The surface covered by this antibody Fv was mostly helical. It ran from a short serine-bearing loop along a helix that began with charged residues and continued into a hydrophobic face, and it took in part of a second helix alongside. The target was an EscE/YscE/SsaE family type III secretion system needle protein co-chaperone from Endozoicomonadaceae.

Target sequence: MGKINNQTSQEEIKISELEERLIHDQSSDFRDHLMSQLFDQLIKLKNLRNKGMSPEEYNRIESLILAVSAAGETVSKAWDKHHKKSLQPSI

Starting Fv: VH: QVQLQQSGAELVRPGTSVKVSCKASGYSITDYYFQWIKQRPGQGLEWIGVIIAGLDYIDYNANFKGKATLTADKSSSIVYMQLSSLTSDDSAVYFCARSPRYSPSRFDYWGQGTTLTVSS VL: DVVMTQTPLSLPVSLGDQASISCSSSQSPRSVFGPIYHHWYLQKPGQSPKLLIYKTSNRFSGVPDRFSGSGSGTYFTLKISRVEAEDLGVYFCSQGTRSSTTFGGGTKLEIK

Predicted complex (target, then binder):
């Protein structure tokens, strides 16, 4: 049973399984596989955007493209946090 | 085992087009990225473009937009490069190369090269 | 517009010498999907280029351990600890994203 000392509820803050696997990814192979999957999805979304669709569908595809790009950046930053020895500019 | 077999040497006149083939053996071309590279005699390597047949995706070096057209035939496991409006500057050896899906900038295996000679 | 500058352009050696080849790029590339990777290739006379080193320092299958790569940022180096006759040819560095690649100008390793 947890402690009850009139303090914030004990929440287990678990490192996500994704971040845990990225921490142990010395060879960068896991990161590279994730990035490949995200890149494939980005290309599929861009191909859909180039086809005729309703304005609502177009805006949804644009939002998904942004989300995939943000996911890629998040994976890259998470990997760099534990493995990168030098700072490099990235946008 | 891993082989990229390119079509034979071409001797063509200026202003025409040529289509170079690159046949993959032992695997599906949708599993890999395919690159094309130009090498003029005694000179370095110049990247032309990439085709990703499994994603319906093609990208080109800006210097080759309008010059090169990449296509693929998934059923025969052949990738193609067509060069148009040929001039003597297009005389070179052209390579296809394969890169793994998970590390696409490393060109693991190369075809034997196709020599193109453009003369009048 | 990445420019890869490779030095030296020609490297005459005696068999058994150590050799060192450097490559630099004009800019740190942008990448949404991971870092830009650097690779090394050897093209022997009359042959296609062959991959030697990928991701800066990893030897490709079948590459002898006398080849080593290092570097970071925009500067990286290929070293051969003891040159053998089979190592002669032209060495190319490359820098690439998932959808583009730039090659260095090449370094000819030859017997002096």
């Amino acid at each position: 049973m947890g402690k009850i000392n009139n303090q914030t509820s004990q929440e287990e803050i678990k490192i996500s399984e994704l971040e845990e696997r990225l921490i142990h990814d010395q060879s960068s192979d896991f990161r590279d596989h994730l990035m490949s999957q995200l890149f494939d999805q980005l290309i599929k979304l861009k191909n859909l955007r180039n086809k005729g669709m309703s304005p609502e569908e177009y805006n949804r595809i644009e939002s998904l493209i942004l989300a995939v790009s943000a996911a890629g950046e998040t994976v890259s930053k998470a990997w760099d946090k534990h493995h990168k020895k030098s700072l490099q500019p990235s946008i | 085992q891993v082989q990229l077999q390119q079509s034979g040497a071409e001797l063509v006149r200026p202003g025409t087009s040529v289509k170079v083939s690159c046949k993959a053996s032992g695997y599906s071309i949708t599993d890999y990225y395919f690159q094309w590279i130009k090498q003029r005699p005694g000179q370095g390597l110049e990247w032309i473009g990439v085709i990703i047949a499994g994603l319906d995706y093609i990208d080109y070096n800006a210097n080759f937009k309008g010059k090169a057209t990449l296509t693929a035939d998934k059923s025969s496991s052949i990738v193609y490069m067509q060069l148009s409006s040929l001039t003597s500057d297009d005389s070179a050896v052209y390579f296809c190369a394969r890169s793994p899906r998970y590390s696409p900038s490393r060109f693991d295996y190369w075809g034997q090269g196709t020599t193109l000679t453009v003369s009048s | 517009d990445v420019v890869m500058t490779q030095t030296p352009l020609s490297l005459p050696v005696s068999l058994g010498d150590q050799a060192s080849i450097s490559c630099s790029s004009s800019q740190s590339p942008r990448s949404v999907f991971g870092p830009i990777y650097h690779h090394w290739y050897l093209q022997k006379p009359g042959q296609s280029p062959k991959l030697l080193i990928y991701k800066t320092s990893n030897r490709f299958s079948g590459v002898p351990d006398r080849f080593s790569g290092s570097g970071s940022g925009t500067y990286f180096t290929l070293k051969i600890s003891r040159v053998e006759a089979e190592d002669l040819g032209v060495y190319f560095c490359s820098q690439g994203t998932r959808s583009s690649t730039t090659f260095g100008g090449g370094t000819k390793l030859e017997i002096k």

Every structure and every effect on binding described here was computed, and none was measured. Binder residues carry H: or L: for the heavy or light chain, target residues have no prefix, and numbering is sequential along each chain. Each step was made on the baseline, the best design up to that point, and compared with it.

In the first step, the binder bearing L:Phe33Leu was predicted to stick to the target less well than the baseline. The CDR-L1 phenylalanine had lain between the helices, against Leu38, Phe39, Leu42, Val68 and Gly72. Leucine kept only Phe39, and L:Tyr37 lost its hydrogen bond to Ser28. The smaller side chain presumably could not span the groove, and phenylalanine stayed.

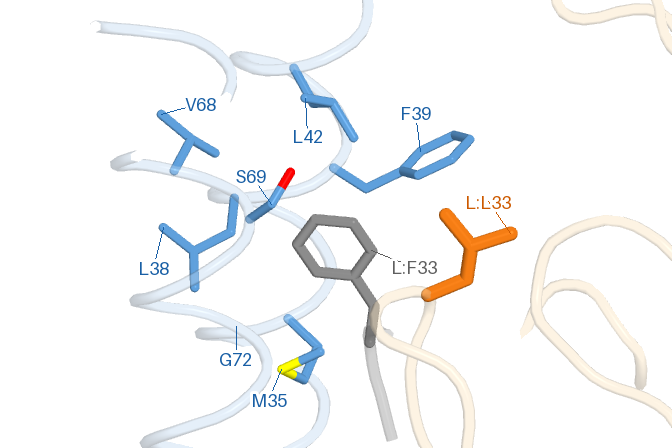
L:Phe33Leu, with the old side chain in gray, the new one in orange and target residues, including Leu38, Phe39, Leu42, Val68 and Gly72, in blue. Dashes in these pictures mark polar contacts in a single prediction; the text goes by what most predictions agree on, which may be fewer bonds.

With H:Tyr102Arg and L:Arg98Asp together, the modelled grip was looser than before. In CDR-H3, the new arginine still lay against His33 and added a hydrogen bond to it. In CDR-L3, aspartate kept Phe39 but gave up Met35 and Ser36. Elsewhere, H:Tyr33 gained Phe39 and L:Tyr37 lost its bond to Ser28. A carboxylate may have been unwelcome near Asp32, but this step could not separate the mutations, and both were dropped.

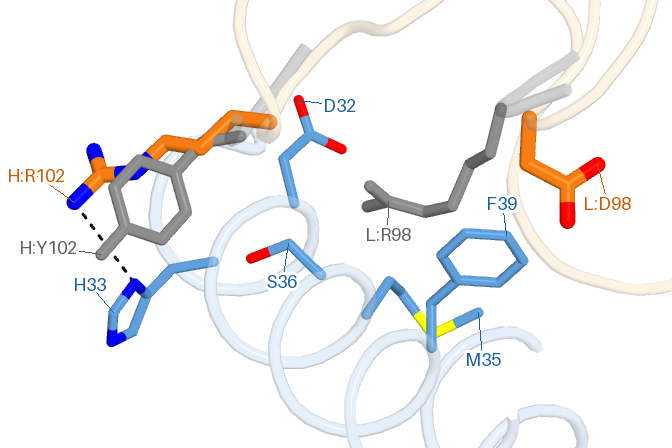
H:Tyr102Arg and L:Arg98Asp with target Asp32, His33, Met35, Ser36 and Phe39.

L:Asn58Tyr came out as probably indistinguishable from the baseline in predicted binding. This CDR-L2 asparagine had no steady contact with the target, and even the larger tyrosine only grazed Ser27. The mutation was not kept.

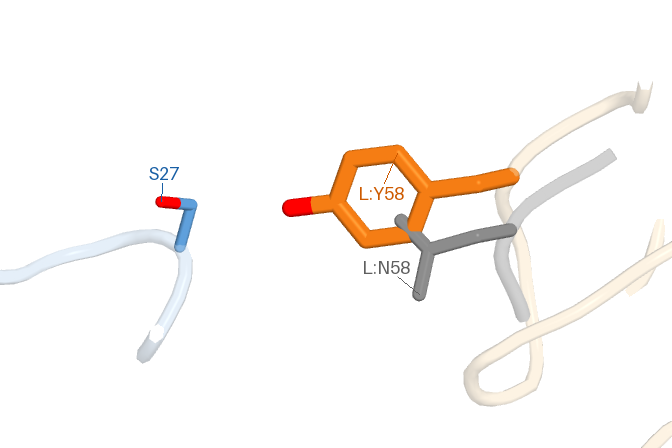
L:Asn58Tyr with target Ser27.

Relative to the baseline, H:Tyr102Arg paired with L:Ser28Gly made the computed interaction neither stronger nor weaker. The arginine again hydrogen-bonded to His33, while neither residue at L:28, in CDR-L1, held a steady contact. Neither mutation was retained, but the tolerance of arginine here pointed to L:Arg98Asp as the likelier cause of the earlier loss.

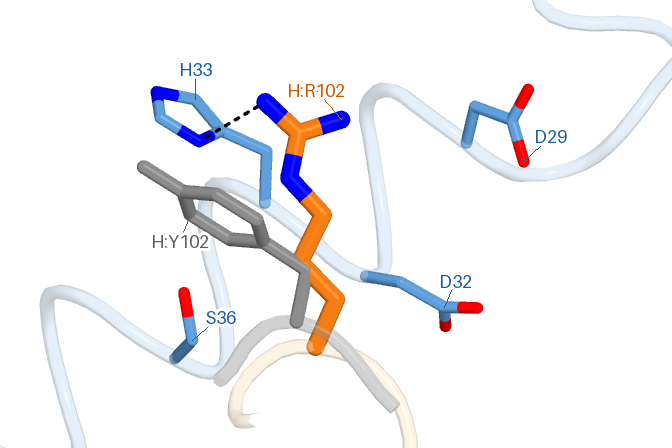
H:Tyr102Arg with target Asp29, Asp32, His33 and Ser36.

L:Pro35Met gave a stronger predicted binder than the baseline. Proline in this CDR-L1 position had rested on Arg31, whereas methionine reached both Arg31 and the target's Met35. Nearby, L:Phe33 picked up Ser69, although L:Tyr37 lost its hydrogen bonds to Ser28 and Arg31. The added nonpolar packing, perhaps helped by a less constrained loop, seemed to outweigh those losses. This became the baseline.

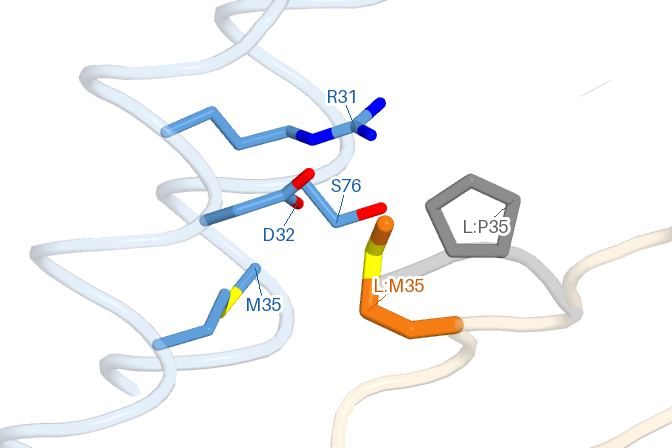
L:Pro35Met with target Arg31, Asp32, Met35 and Ser76.

With H:Arg101Gln in place, the Fv was expected to bind about the same. The CDR-H3 arginine had formed a salt bridge with Asp40, and glutamine merely brushed Ser36 and Asp40. Ion pairs often barely repay the cost of shedding water, which may be why this one was dispensable. The baseline kept its arginine.

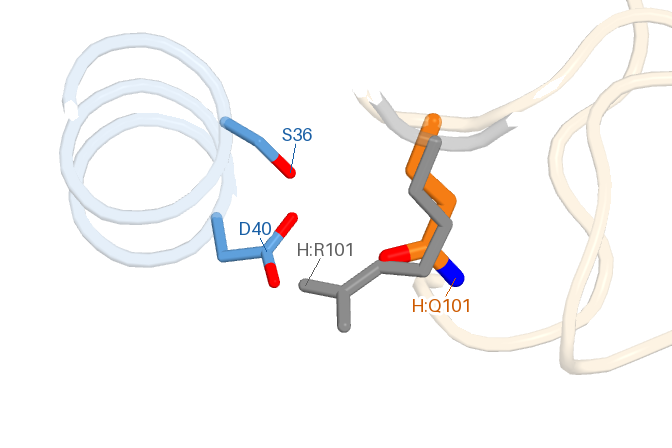
H:Arg101Gln with target Ser36 and Asp40.

The binder bearing L:Arg98Asn was predicted to stick as well as the baseline. Arginine at this stage lay against Ser36 and Phe39; asparagine held only Phe39, while H:Leu55 gained contact with Lys44. The positive charge at L:98 apparently contributed little, and the baseline was unchanged.

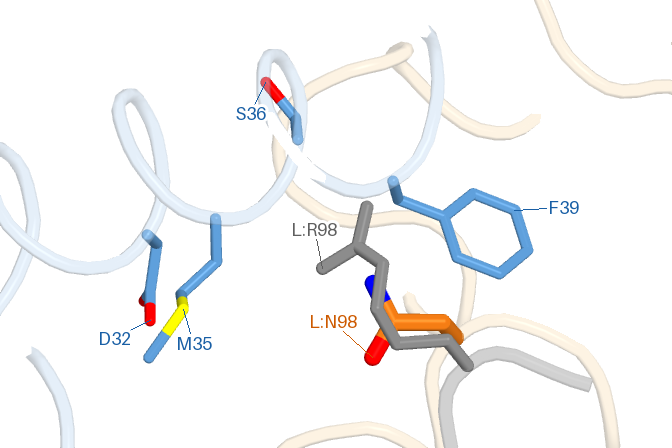
L:Arg98Asn with target Asp32, Met35, Ser36 and Phe39.

The L:Lys55Asn variant's computed grip was no tighter or looser than before. This CDR-L2 lysine had hydrogen-bonded to Ser28 and the backbone of Ser27 and formed salt bridges with Asp29 and Asp32, whereas asparagine scarcely reached Ser28 and Asp32. Lysine had also sat close to Arg31, so relief of that repulsion may have offset the lost bonds. Lysine remained.

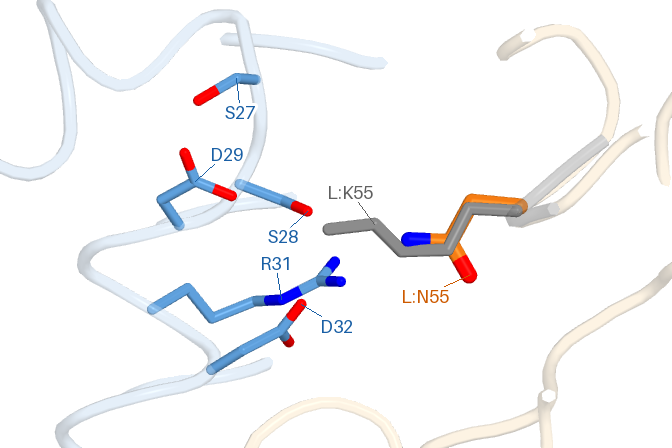
L:Lys55Asn with target Ser27, Ser28, Asp29, Arg31 and Asp32.

H:Tyr57Phe was probably indistinguishable from the baseline in modelled affinity. Either ring at this CDR-H2 position lay against Phe39 and Ile43, suggesting that the hydroxyl added little. The mutation was not carried forward.

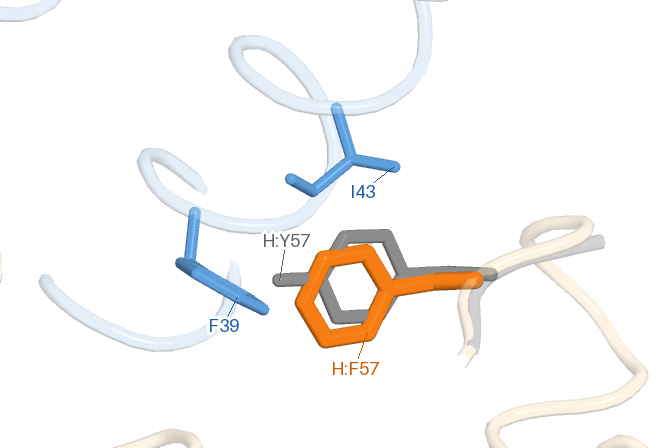
H:Tyr57Phe with target Phe39 and Ile43.

Compared with the baseline, L:Arg98Pro neither strengthened nor weakened the predicted interaction. Proline kept Phe39 and let go of Ser36. Around it, H:Leu55 gained Lys44, while H:Tyr57 came off Phe39 and L:Met35 came off Arg31. These shifts apparently balanced or mattered little, and proline was set aside.

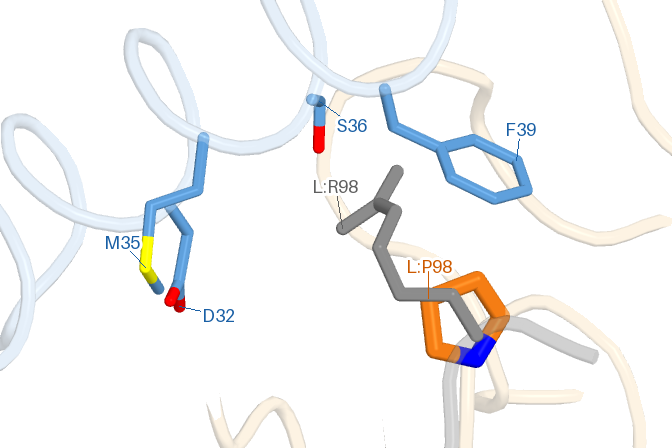
L:Arg98Pro with target Asp32, Met35, Ser36 and Phe39.

L:Gly34Leu yielded a binder of comparable predicted strength. The CDR-L1 glycine had just skimmed Glu73 and Ser76, and leucine found no lasting partner. L:Val32 gained packing against the target's Met35 and Gly72, as did H:Leu55 against Lys44, but these contacts brought no evident benefit. Glycine stayed.

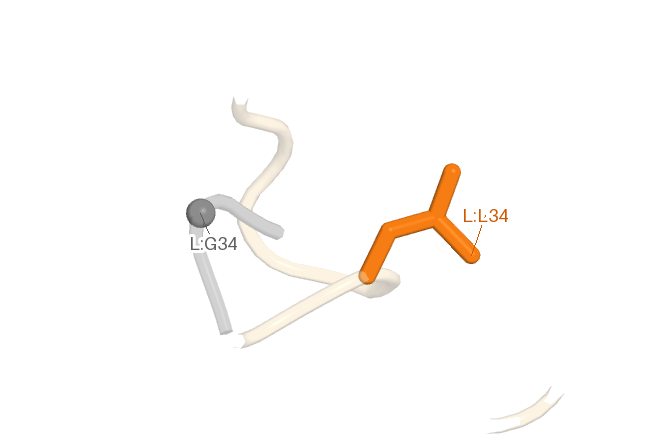
L:Gly34Leu, with the old binder laid onto the new pose and no target residue close enough to be drawn.

With L:Arg98Tyr in place, the Fv was expected to bind the target better. Where arginine had touched Ser36 and Phe39, tyrosine packed against the target's Met35 and Phe39. H:Leu55 gained Lys44 too, but it had done so in neutral steps. The likelier explanation was therefore the fit of an aromatic ring against methionine and phenylalanine, which neither asparagine nor proline could supply. This variant became the baseline.

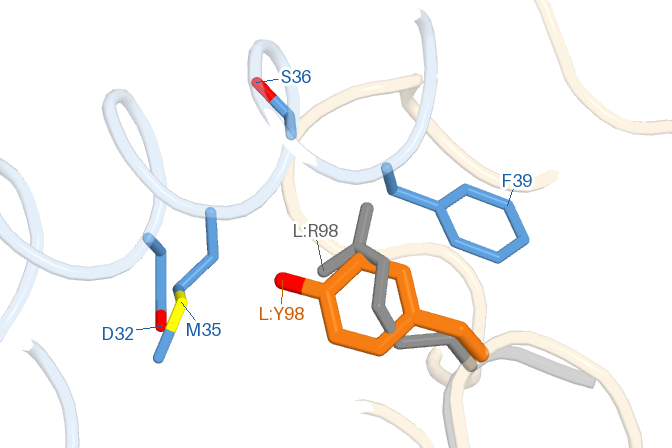
L:Arg98Tyr with target Asp32, Met35, Ser36 and Phe39.

The binder bearing both H:Ile52Tyr and L:Tyr98Phe was predicted to stick better than that baseline. In CDR-H2, isoleucine had only grazed Phe39, and tyrosine made similarly faint contact with Asp40 and Ile43. L:Phe98 kept the target's Met35 and Phe39 and added Ser36. Losing the hydroxyl may have let the ring settle more closely, although the credit could not be assigned from this pair. Both mutations were carried forward.

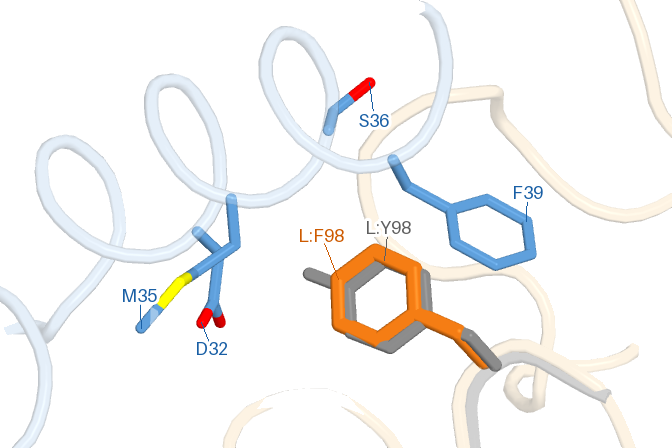
L:Tyr98Phe with target Asp32, Met35, Ser36 and Phe39.

The modelled grip of the H:Tyr102Ile variant was much the same as before. Isoleucine preserved the packing against His33 and also reached Asp32, so an aromatic ring did not seem necessary here. The baseline retained tyrosine.

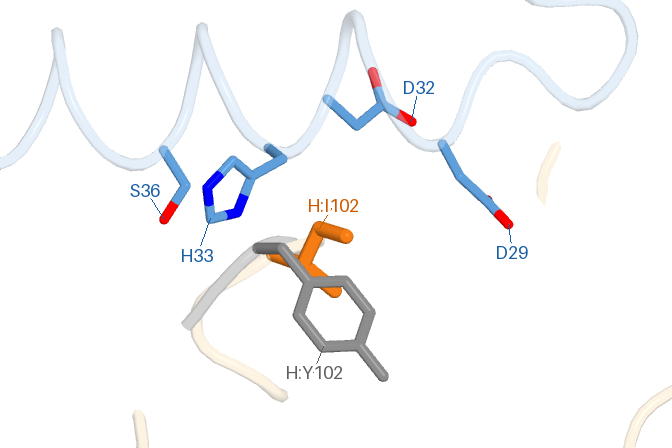
H:Tyr102Ile with target Asp29, Asp32, His33 and Ser36.

L:Phe98Lys was computed to be probably looser than the baseline. Lysine still touched the target's Met35 and Phe39 but lost Ser36, and although L:Lys55 no longer sat close to Arg31, that did not compensate. A flexible, charged chain was presumably a poor substitute for a flat ring on this nonpolar patch. Phenylalanine stayed.

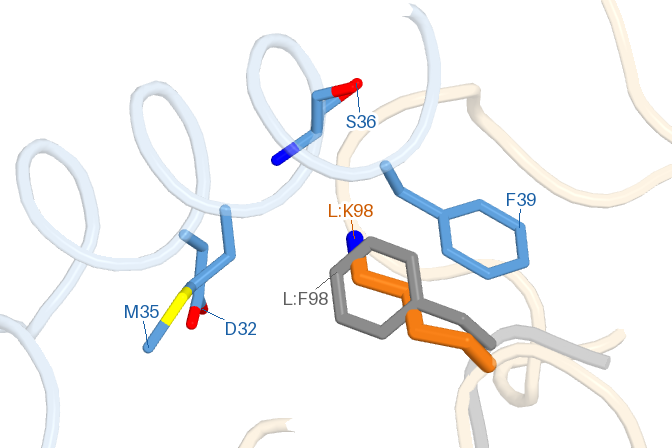
L:Phe98Lys with target Asp32, Met35, Ser36 and Phe39.

Relative to the baseline, H:Tyr102Arg on its own left the predicted interaction neither stronger nor weaker. Arginine packed against His33 as tyrosine had, and once more added a hydrogen bond with no apparent return. It was not kept, and the result again suggested that aspartate at L:98 had been the liability in the second step.

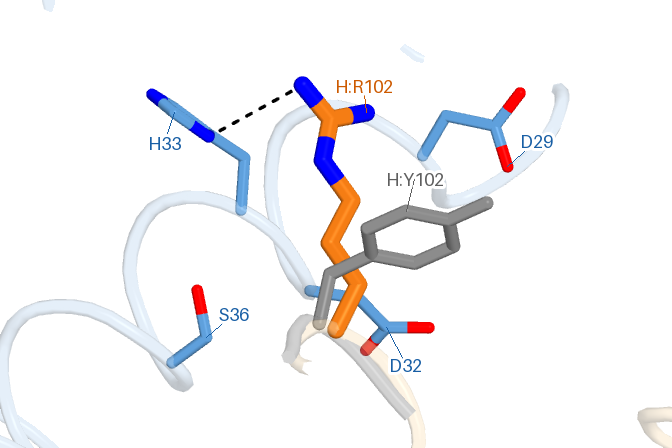
H:Tyr102Arg with target Asp29, Asp32, His33 and Ser36.

H:Tyr52Asn gave a binder comparable to the baseline in predicted strength. Tyrosine's light touch on Asp40 and Ile43 gave way to no steady contact. Meanwhile H:Asp56 gained a backbone hydrogen bond to Asn47, L:Phe33 gained Val68, and H:Leu55 lost Lys44. Tyrosine stayed, but its dispensability suggested that L:Tyr98Phe had driven their joint gain, though that mutation was never tried alone.

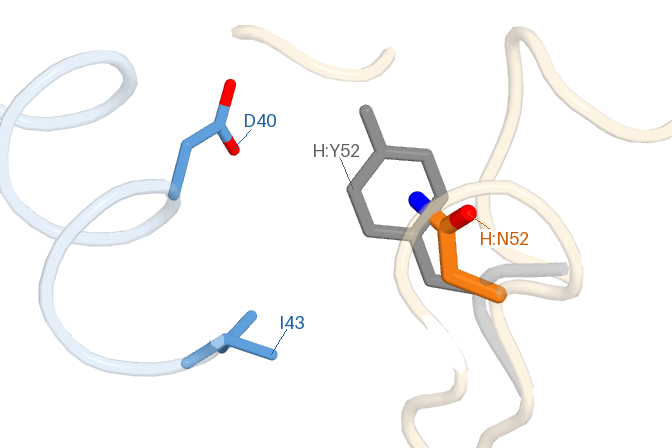
H:Tyr52Asn with target Asp40 and Ile43.

The best design overall thus differed from the start by H:Ile52Tyr, L:Pro35Met and L:Arg98Phe. It was predicted to bind far better than the starting Fv, and its interface was modelled with confidence.

Final Fv: VH: QVQLQQSGAELVRPGTSVKVSCKASGYSITDYYFQWIKQRPGQGLEWIGVIYAGLDYIDYNANFKGKATLTADKSSSIVYMQLSSLTSDDSAVYFCARSPRYSPSRFDYWGQGTTLTVSS VL: DVVMTQTPLSLPVSLGDQASISCSSSQSPRSVFGMIYHHWYLQKPGQSPKLLIYKTSNRFSGVPDRFSGSGSGTYFTLKISRVEAEDLGVYFCSQGTFSSTTFGGGTKLEIK

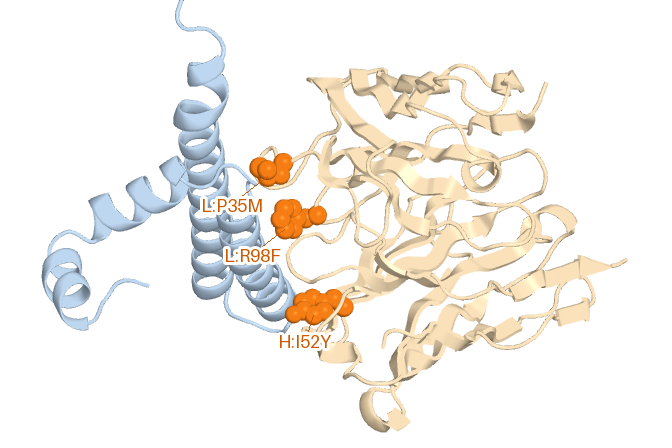
The whole final complex, with the target in pale blue, the binder in pale orange and the side chains that differ from the start as orange spheres.

What the predictions favored against this target was nonpolar packing around its Met35 and Phe39, supplied chiefly by the light chain. That meant a large ring at L:33 to span the groove between the helices, methionine at L:35 to reach across Arg31 and Met35, and an aromatic residue at L:98, probably best as phenylalanine. On the heavy chain, H:Tyr33, H:Leu55 and a tyrosine or phenylalanine at H:57 extended the cover from Phe39 toward Ile43 and Lys44, although H:33 and H:55 were never varied.

The polar contacts looked more negotiable. The salt bridges from H:Arg101 or L:Lys55 could be given up, one residue at a time, without a predicted cost, and H:102 accepted aromatic, aliphatic or basic side chains. Added bulk at the fringe, at L:34 or L:58, bought nothing. The changes the predictions argued against were shrinking L:Phe33 to leucine and placing a charged side chain at L:98 where a ring could sit.